# Side-chain swaps in a nanobody against a poppy ubiquitin-like domain

The target was a ubiquitin-like domain-containing protein from Papaver, possibly a single domain of it: MSGNPGEATEHAGFISLKIKSNDGIEVFFWTKRNIKLLKLMIAYCDRKELDINTIVFLMDGTAIKAEQTPDELQLEDGDEIDAFEQQI

The starting binder was a nanobody of 124 residues: QVQLVESGGGLVQAGGSLRLSCAASERTISKYIMGWFRQAPGKEREFVAAIDPGGVRTDYADSVKGRFTISRDNNKNTISLQMNSLKPEDTAVYYCAATSDDVIDRSGGNADHWGQGTQVTVSS

The predicted pose of the binder on its target:
């Protein structure tokens, strides 16, 4: 076994997530499984120069809440999040 | 504040190998995500490799996968990049980067600390 015995390997690691919009361009992030997804949403909107209040993030058609974590949503490496512009 | 210094760059013939090292000072890097990025003249800086704080998870750009290996030694406060089967296209300044944030933009936009860079030149 190459790993250290005291190292936590279940829900403590990092995963790769993709966020894409209808323009077909994917933005790749590597993130901790236990952080609030608000951090990911902010990073995406900053990269794309978007107002976060105008964007809805979806996983398989279901809206993601900013206070949720990858662990709570059971996200895995390579999972895709859709970002859609919302007009009010 | 973390200070990062790269070393191990140089001139090497295609097909050769180099090992880059990044030494950190002032603070331990044991809780940082560490990475290597590179920039060739006239091109945008690009991601090469990243390693999580525990050294368990690694990620690589497709262009270097299978040829480059990132590693870290938290006891020596260093990270390394073993570069094998080098190509002229690998010619660039290589930068060590550290991020304390829980989210990494793999395009290199959000690292907290950067080294000064070390030149790698691969001749044909």
């Amino acid at each position: 076994m190459s790993g250290n015995p005291g190292e936590a390997t279940e829900h403590a690691g990092f995963i790769s997530l993709k966020i894409k919009s209808n323009d077909g361009i994917e933005v790749f992030f590597w993130t901790k499984r236990n952080i609030k997804l608000l951090k990911l949403m902010i990073a995406y909107c900053d990269r794309k120069e978007l107002d976060i209040n105008t964007i809805v993030f979806l996983m398989d058609g279901t809206a993601i809440k900013a206070e949720q974590t990858p662990d709570e949503l059971q996200l895995e490496d390579g999972d895709e999040i859709d970002a859609f512009e919302q007009q009010i | 504040q973390v200070q990062l210094v790269e070393s191990g760059g140089g001139l090497v013939q295609a097909g050769g190998s180099l090992r880059l090292s990044c030494a950190a000072s002032e603070r331990t890097i044991s809780k940082y995500i560490m990475g290597w990025f590179r920039q060739a003249p006239g091109k945008e800086r690009e991601f090469v490799a990243a390693i999580d704080p525990g050294g368990v998870r690694t990620d690589y750009a497709d262009s270097v996968k299978g040829r480059f290996t990132i590693s870290r030694d938290n006891n020596k406060n260093t990270i390394s990049l073993q570069m094998n089967s080098l190509k002229p296209e690998d010619t660039a300044v290589y930068y060590c980067a550290a991020t304390s944030d829980d989210v990494i933009d793999r395009s290199g936009g959000n690292a907290d600390h950067w080294g000064q860079g070390t030149q790698v030149t691969v001749s044909s």

Residues are numbered sequentially along each chain, not by an antibody scheme. The site spanned strands bearing target Phe14 and Phe28 to Lys32, and a helix bearing Lys39, Leu40 and Arg47. Binder Ile33 in CDR1 and residues of CDR2 gathered around target Phe14 and Trp30. CDR3, from Asp101 to Ser107, ran along the strand edge and reached the helix.

All structures and outcomes here were computed from models of the interface, not measured. Each candidate was compared with the parent, the best design up to that point.

## p.Asp102His, p.Val103Gln and p.Asp105Leu

In CDR3, Asp102 formed salt bridges with target Lys32 and Lys39, Val103 lay against target Phe29, Thr31, Lys39 and Leu40, and Asp105 paired with target Arg47. The candidate ranked far worse. It could not be placed reliably on the target, plausibly because it removed acids facing a basic surface and put an amide in a largely nonpolar pocket.

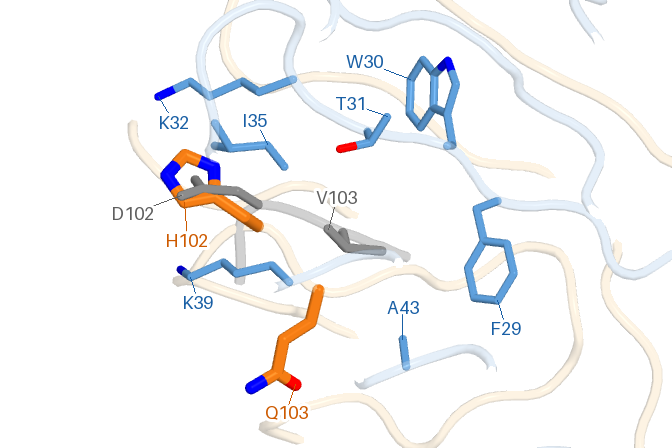
Swaps p.Asp102His and p.Val103Gln, laid onto the parent's pose near target Phe29, Lys32 and Lys39, with old side chains gray, new ones orange and target residues blue. Here and below, any dashes link polar atoms that lie close in one sampled model; the text goes by what most predictions agree on, which may be fewer bonds.

## p.Arg57His and p.Val103Leu

Arg57 in CDR2 bonded to the target's Phe14 backbone, rested on its Trp30 and paired with its Asp77, while Val103 sat between strand and helix. The calculation strongly favored this candidate, which became the parent.

His57 gave up the salt bridge but lay against target Gly13, Phe14 and Trp30 and bonded to the Ala12 backbone. Leu103 kept valine's contacts and added target Ile35 and Ala43, although binder Asp101 lost its pairing with target Lys39. A better-filled pocket is a likely explanation, but either swap may have contributed.

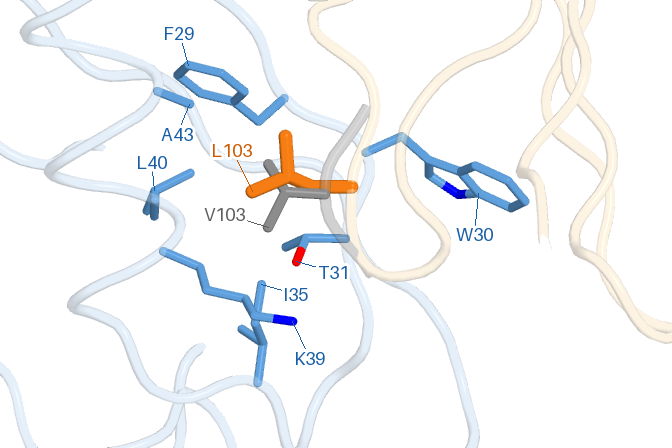
Swap p.Val103Leu among target Phe29, Thr31, Ile35, Lys39, Leu40 and Ala43.

## p.His57Trp, p.Leu103Gln and p.Ser107Leu

His57 covered target Phe14 and Trp30, Leu103 filled the pocket, and Ser107 hydrogen-bonded to target Arg47. By the score, the candidate was far inferior. No dependable binding arrangement emerged. Polar Gln103 was again a suspect, alongside the bulk of tryptophan and the loss of serine's hydroxyl.

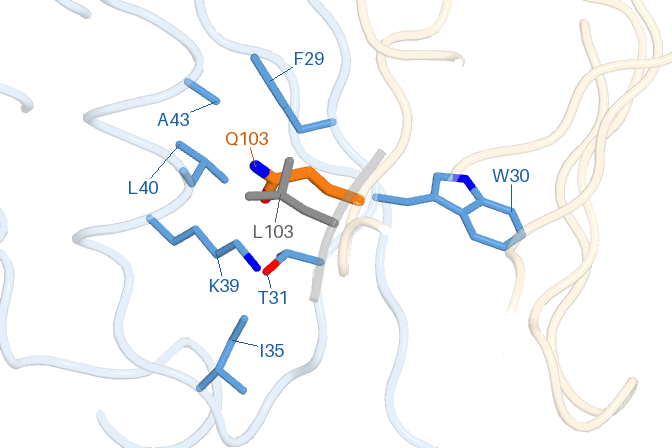
Swap p.Leu103Gln with target Phe29, Ile35, Leu40 and Ala43.

## p.His57Gly, p.Leu103Val and p.Asp105Glu

These swaps replaced the ring over target Phe14, the leucine in the pocket and the acid paired with target Arg47. The result ranked far worse.

Gly57 only grazed target Phe14, and Val103 retained just Phe29 and Thr31. Glu105 kept the salt bridge and reached target Val27, but binder Ser107 lost its bond to target Arg47. Reduced packing in both loops probably outweighed the added reach.

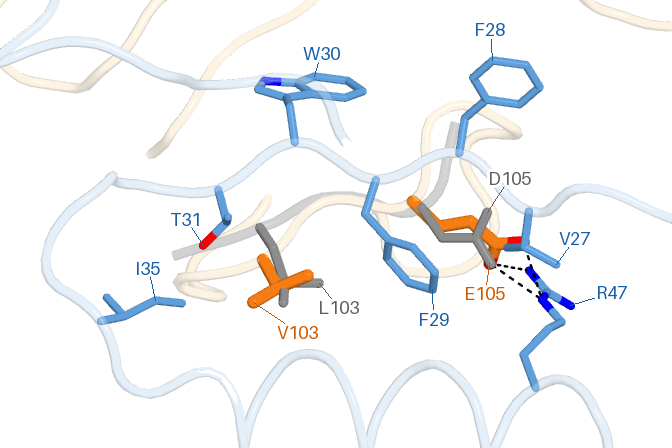
Swaps p.Leu103Val and p.Asp105Glu near target Val27, Phe29, Thr31 and Arg47.

## p.Asp59Ser, p.Asp102Ala and p.Gly109Ser

Asp59 in CDR2 touched target Trp30, and Gly109 in CDR3 had no lasting contact. Asp102 paired with target Lys39 and bonded through its backbone to Thr31 and Lys32. The calculation strongly disfavored the candidate.

Ser59 still met target Trp30, and Ser109 brushed Arg47. Ala102 preserved the backbone bonds but could not form the salt bridge, a likely cost. Binder His57 also lost its bond to target Ala12.

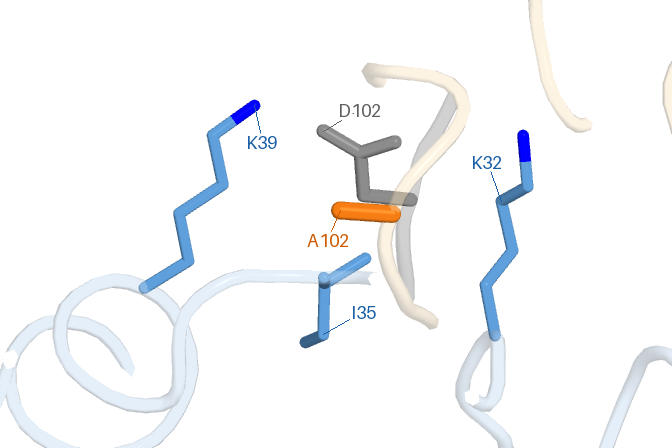
Swap p.Asp102Ala beside target Lys32, Ile35 and Lys39.

## p.Asp52Tyr and p.Asp59Thr

These CDR2 aspartates rested against target Phe14 and Trp30, respectively. Replacing them gave a far inferior score. The complex was too uncertain for contacts to be read; tyrosine may have been too large beside target Phe14, but it was never tried alone.

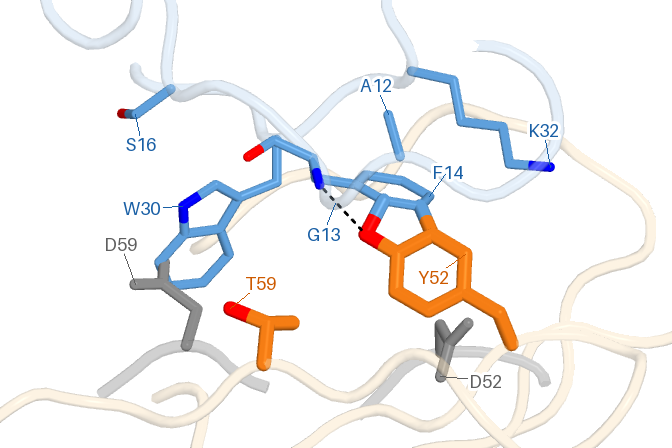
Swaps p.Asp52Tyr and p.Asp59Thr near target Phe14 and Trp30.

## p.Asp59Tyr and p.Asp102Gln

Asp59 bordered target Trp30, while Asp102 held the strand and target Lys39. This pair ranked far below the parent.

Tyr59 still touched target Trp30, but Gln102 kept only Ile35, losing both salt bridge and backbone bonds. Binder Leu103 withdrew from target Ile35 and Ala43, and binder Ile33 from Trp30. Such scattered losses suggest that the nanobody had shifted.

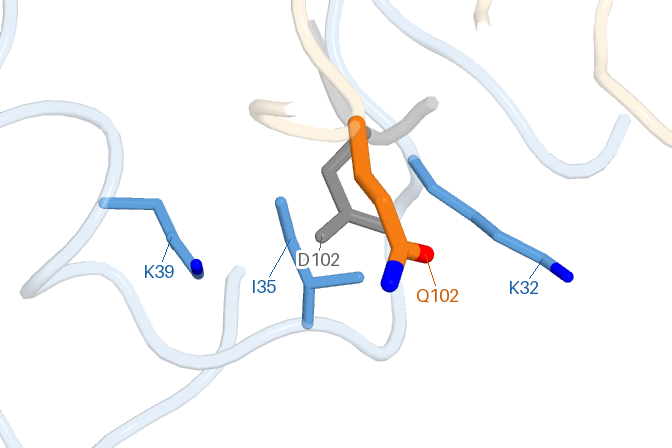
Swap p.Asp102Gln with target Lys32, Ile35 and Lys39.

## p.Thr58Val and p.Leu103Lys

Thr58 in CDR2 was only marginally in contact with target Trp30, whereas Leu103 was well enclosed. The candidate was heavily disfavored by the calculation, and its position on the target was unresolved. Lysine would bring positive charge into a nonpolar pocket beside target Lys39, making it the likelier cause.

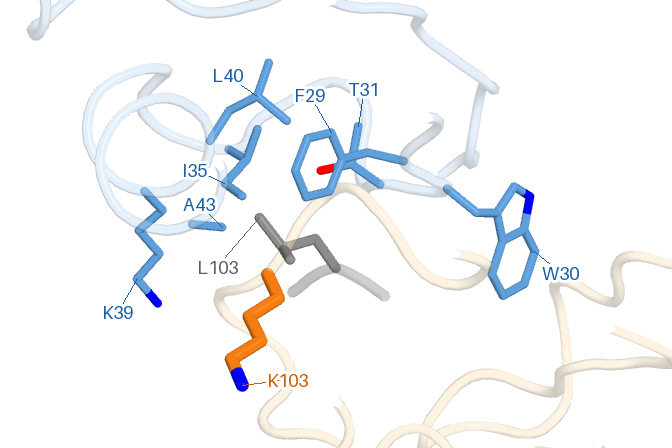
Swap p.Leu103Lys, laid onto the parent's pose, among target Phe29, Ile35, Lys39 and Leu40.

## p.Asp102Glu and p.Asp105Val

Asp102 and Asp105 paired with target Lys39 and Arg47, respectively. The candidate proved far inferior by the score.

Glu102 reproduced the aspartate's contacts. Val105 still touched target Phe29 but lost the salt bridge, while binder Ser107 let go of target Arg47 and binder Leu103 of Phe29. The pattern points to the missing acid at 105, without clearing glutamate.

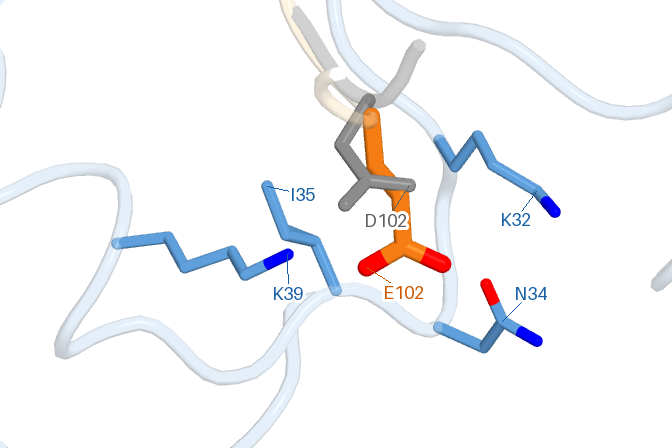
Swap p.Asp102Glu near target Lys32, Asn34, Ile35 and Lys39.

## p.Ile104Gly and p.Arg106His

Ile104 and Arg106 made backbone hydrogen bonds with target Trp30 and Phe28, respectively, and each side chain leaned on its partner. The swaps ranked far worse. The model settled on no trustworthy complex. Glycine's flexibility and the loss of side-chain cover may have loosened this strand-like pairing.

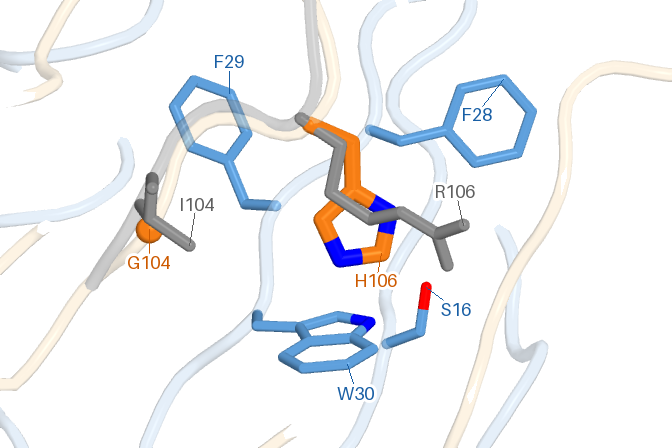
Swaps p.Arg106His and p.Ile104Gly beside target Ser16, Phe28 and Trp30.

## p.Asp101Asn, p.Asp102Thr and p.Arg106Asn

Asp101 had no persistent contact in this parent, Asp102 paired with target Lys39, and Arg106 lay along target Phe28. The calculation disfavored the candidate by a wide margin. With no reliable placement to inspect, the loss of both acids near the target's lysines and the shortening of residue 106 remain possible causes.

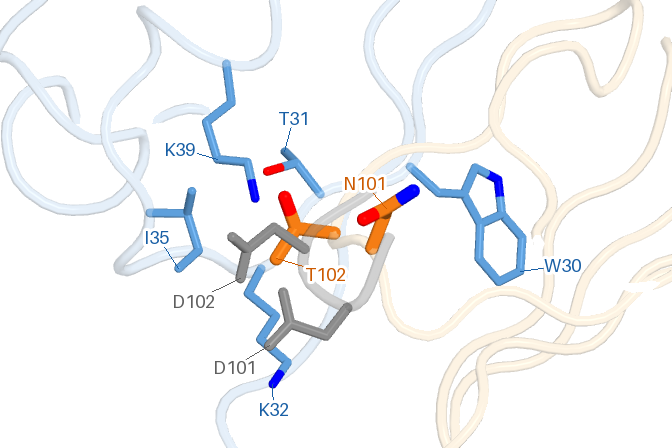
Swaps p.Asp102Thr and p.Asp101Asn near target Thr31, Lys32 and Lys39.

## p.Asp102Gly, p.Leu103Val and p.Gly109His

Asp102 and Leu103 both touched target Ile35 and Lys39, while Gly109 made no regular contact. The candidate ranked worse, though less severely than the earlier losers.

Gly102 kept the backbone bonds but lost the salt bridge, and Val103 fell short of target Ile35, Leu40 and Ala43. His109 gained contact with target Arg47, which may have softened the loss.

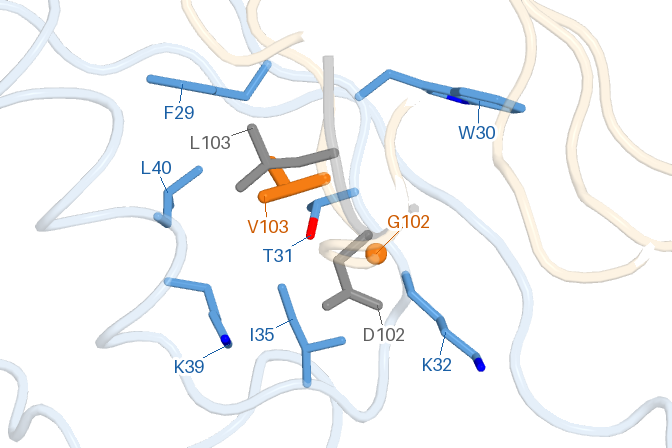
Swaps p.Leu103Val and p.Asp102Gly with target Phe29, Thr31, Ile35 and Lys39.

## p.Ser100Lys and p.Ile104Leu

Ser100 in CDR3 had no sustained contact, and Ile104 met target Trp30 through both backbone and side chain. Superior by the score, this candidate became the parent.

Lys100 stayed clear of the target, and Leu104 kept the backbone bond but not the packing. Elsewhere, binder Asp101 regained target Lys39, binder Arg106 bonded to target Ser16, and binder Asp52 reached target Trp30. The gain therefore seems indirect, perhaps through a reseated loop.

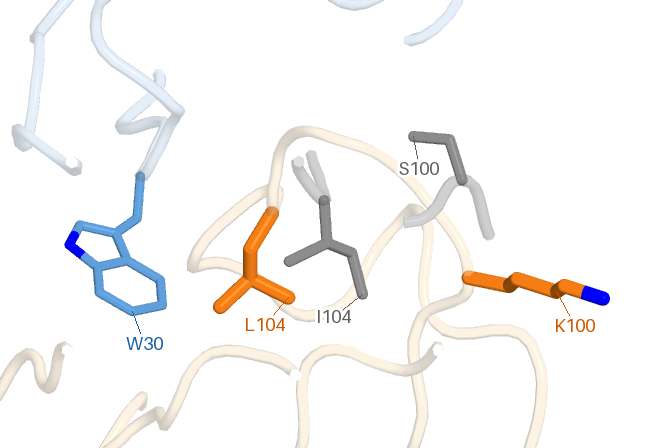
Swaps p.Ile104Leu and p.Ser100Lys with target Trp30.

## p.His57Tyr, p.Leu103Val and p.Leu104Ile

His57 lay against target Gly13, Phe14 and Trp30, Leu103 occupied the pocket, and Leu104 bonded to the Trp30 backbone. The outcome was a far worse rank.

Tyr57 and Ile104 matched their predecessors' contacts, but Val103 again held only target Phe29 and Thr31. Binder Asp102 gained a bond to target Thr31, and binder Asp52 left Trp30. An underfilled pocket is the most evident explanation.

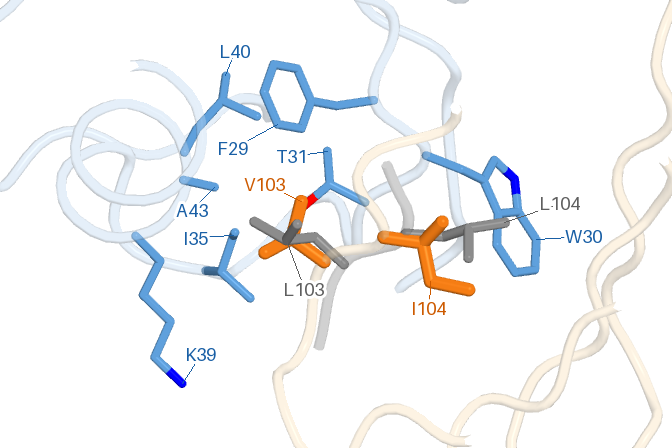
Swaps p.Leu103Val and p.Leu104Ile near target Phe29, Trp30, Thr31 and Leu40.

## p.Leu103Phe and p.Leu104Asp

Leu103 bridged the target's strand and helix, and Leu104 paired with its Trp30 backbone. The calculation strongly disfavored these swaps.

Phe103 kept the pocket contacts except target Lys39, and Asp104 kept its backbone bond, but binder Arg106 lost its backbone bond to target Phe28. Either the larger ring or the new charge beside Trp30 could have disturbed the pairing.

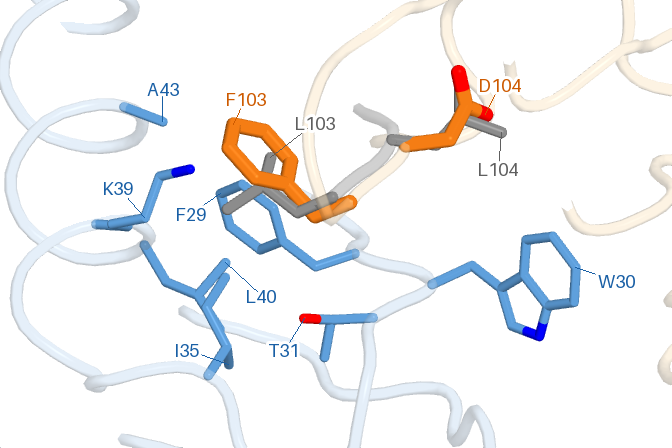
Swaps p.Leu103Phe and p.Leu104Asp among target Phe29, Trp30, Ile35 and Leu40.

## p.Lys31Ser, p.Thr99Leu and p.Ala111Leu

Binder Lys31 in CDR1 and Thr99 and Ala111 in CDR3 all lacked stable contact with the target. The candidate ranked better and replaced the parent.

None of the new side chains engaged the target either. Binder Asp102 gained a backbone bond to target Thr31 but lost its backbone bond to Lys32 and its contact with Ile35, and binder Asp52 left target Trp30. These contacts do not explain the improvement.

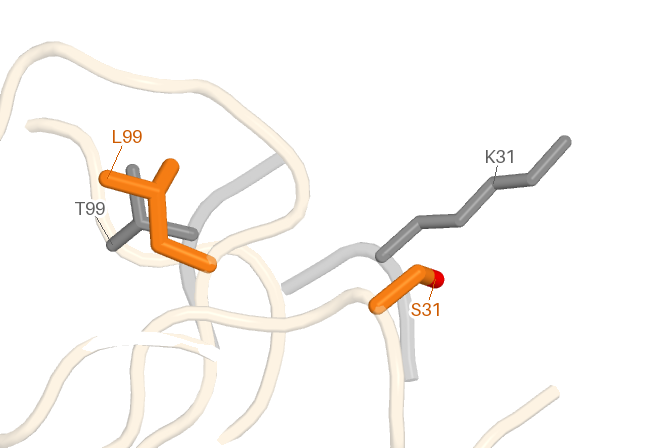
Swaps p.Lys31Ser and p.Thr99Leu, with no target residue close enough to be drawn.

## The resulting design

The best design overall had this sequence: QVQLVESGGGLVQAGGSLRLSCAASERTISSYIMGWFRQAPGKEREFVAAIDPGGVHTDYADSVKGRFTISRDNNKNTISLQMNSLKPEDTAVYYCAALKDDLLDRSGGNLDHWGQGTQVTVSS

It carried p.Lys31Ser, p.Arg57His, p.Thr99Leu, p.Ser100Lys, p.Val103Leu, p.Ile104Leu and p.Ala111Leu. It ranked far better than the start, and its interface was predicted with confidence.

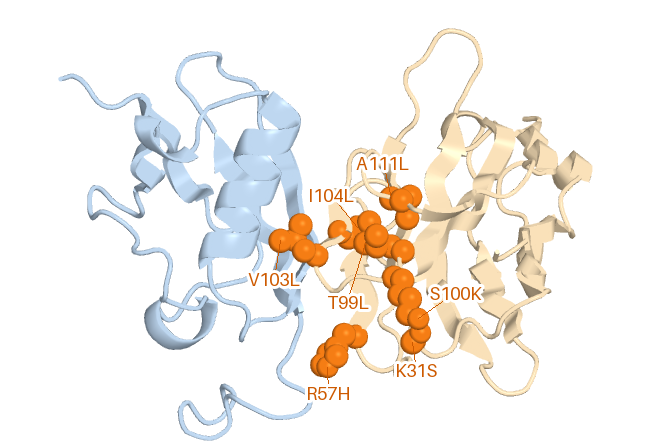
The final complex, with the target pale blue, the binder pale orange and side chains that differ from the start as orange spheres.

## What this target wants from a binder

The predictions favored a CDR3 whose backbone pairs with target Phe28 and Trp30 through binder positions 106 and 104. Arginine at 106 also reached target Ser16, and leucine at 104 lay against Trp30 in the final model. At 103 they favored leucine, in the pocket lined by target Phe29, Thr31, Ile35, Lys39 and Leu40. Valine filled it less well, and no candidate with glutamine or lysine there yielded a reliable complex.

Around this core, the models favored aspartates at binder 101 and 102 for target Lys39, and Asp105 with Ser107 for target Arg47. Target Phe14 and Trp30 were covered by binder Ile33, Ala50, Asp52, His57 and Asp59, although Asp59 sat near the like charge of target Asp77.

The calculations argue against removing the acids at 102 and 105, making 103 polar or smaller, placing glycine or aspartate at 104, and enlarging the CDR2 side chains. Because every candidate combined swaps, these preferences are inferred from patterns and none was isolated.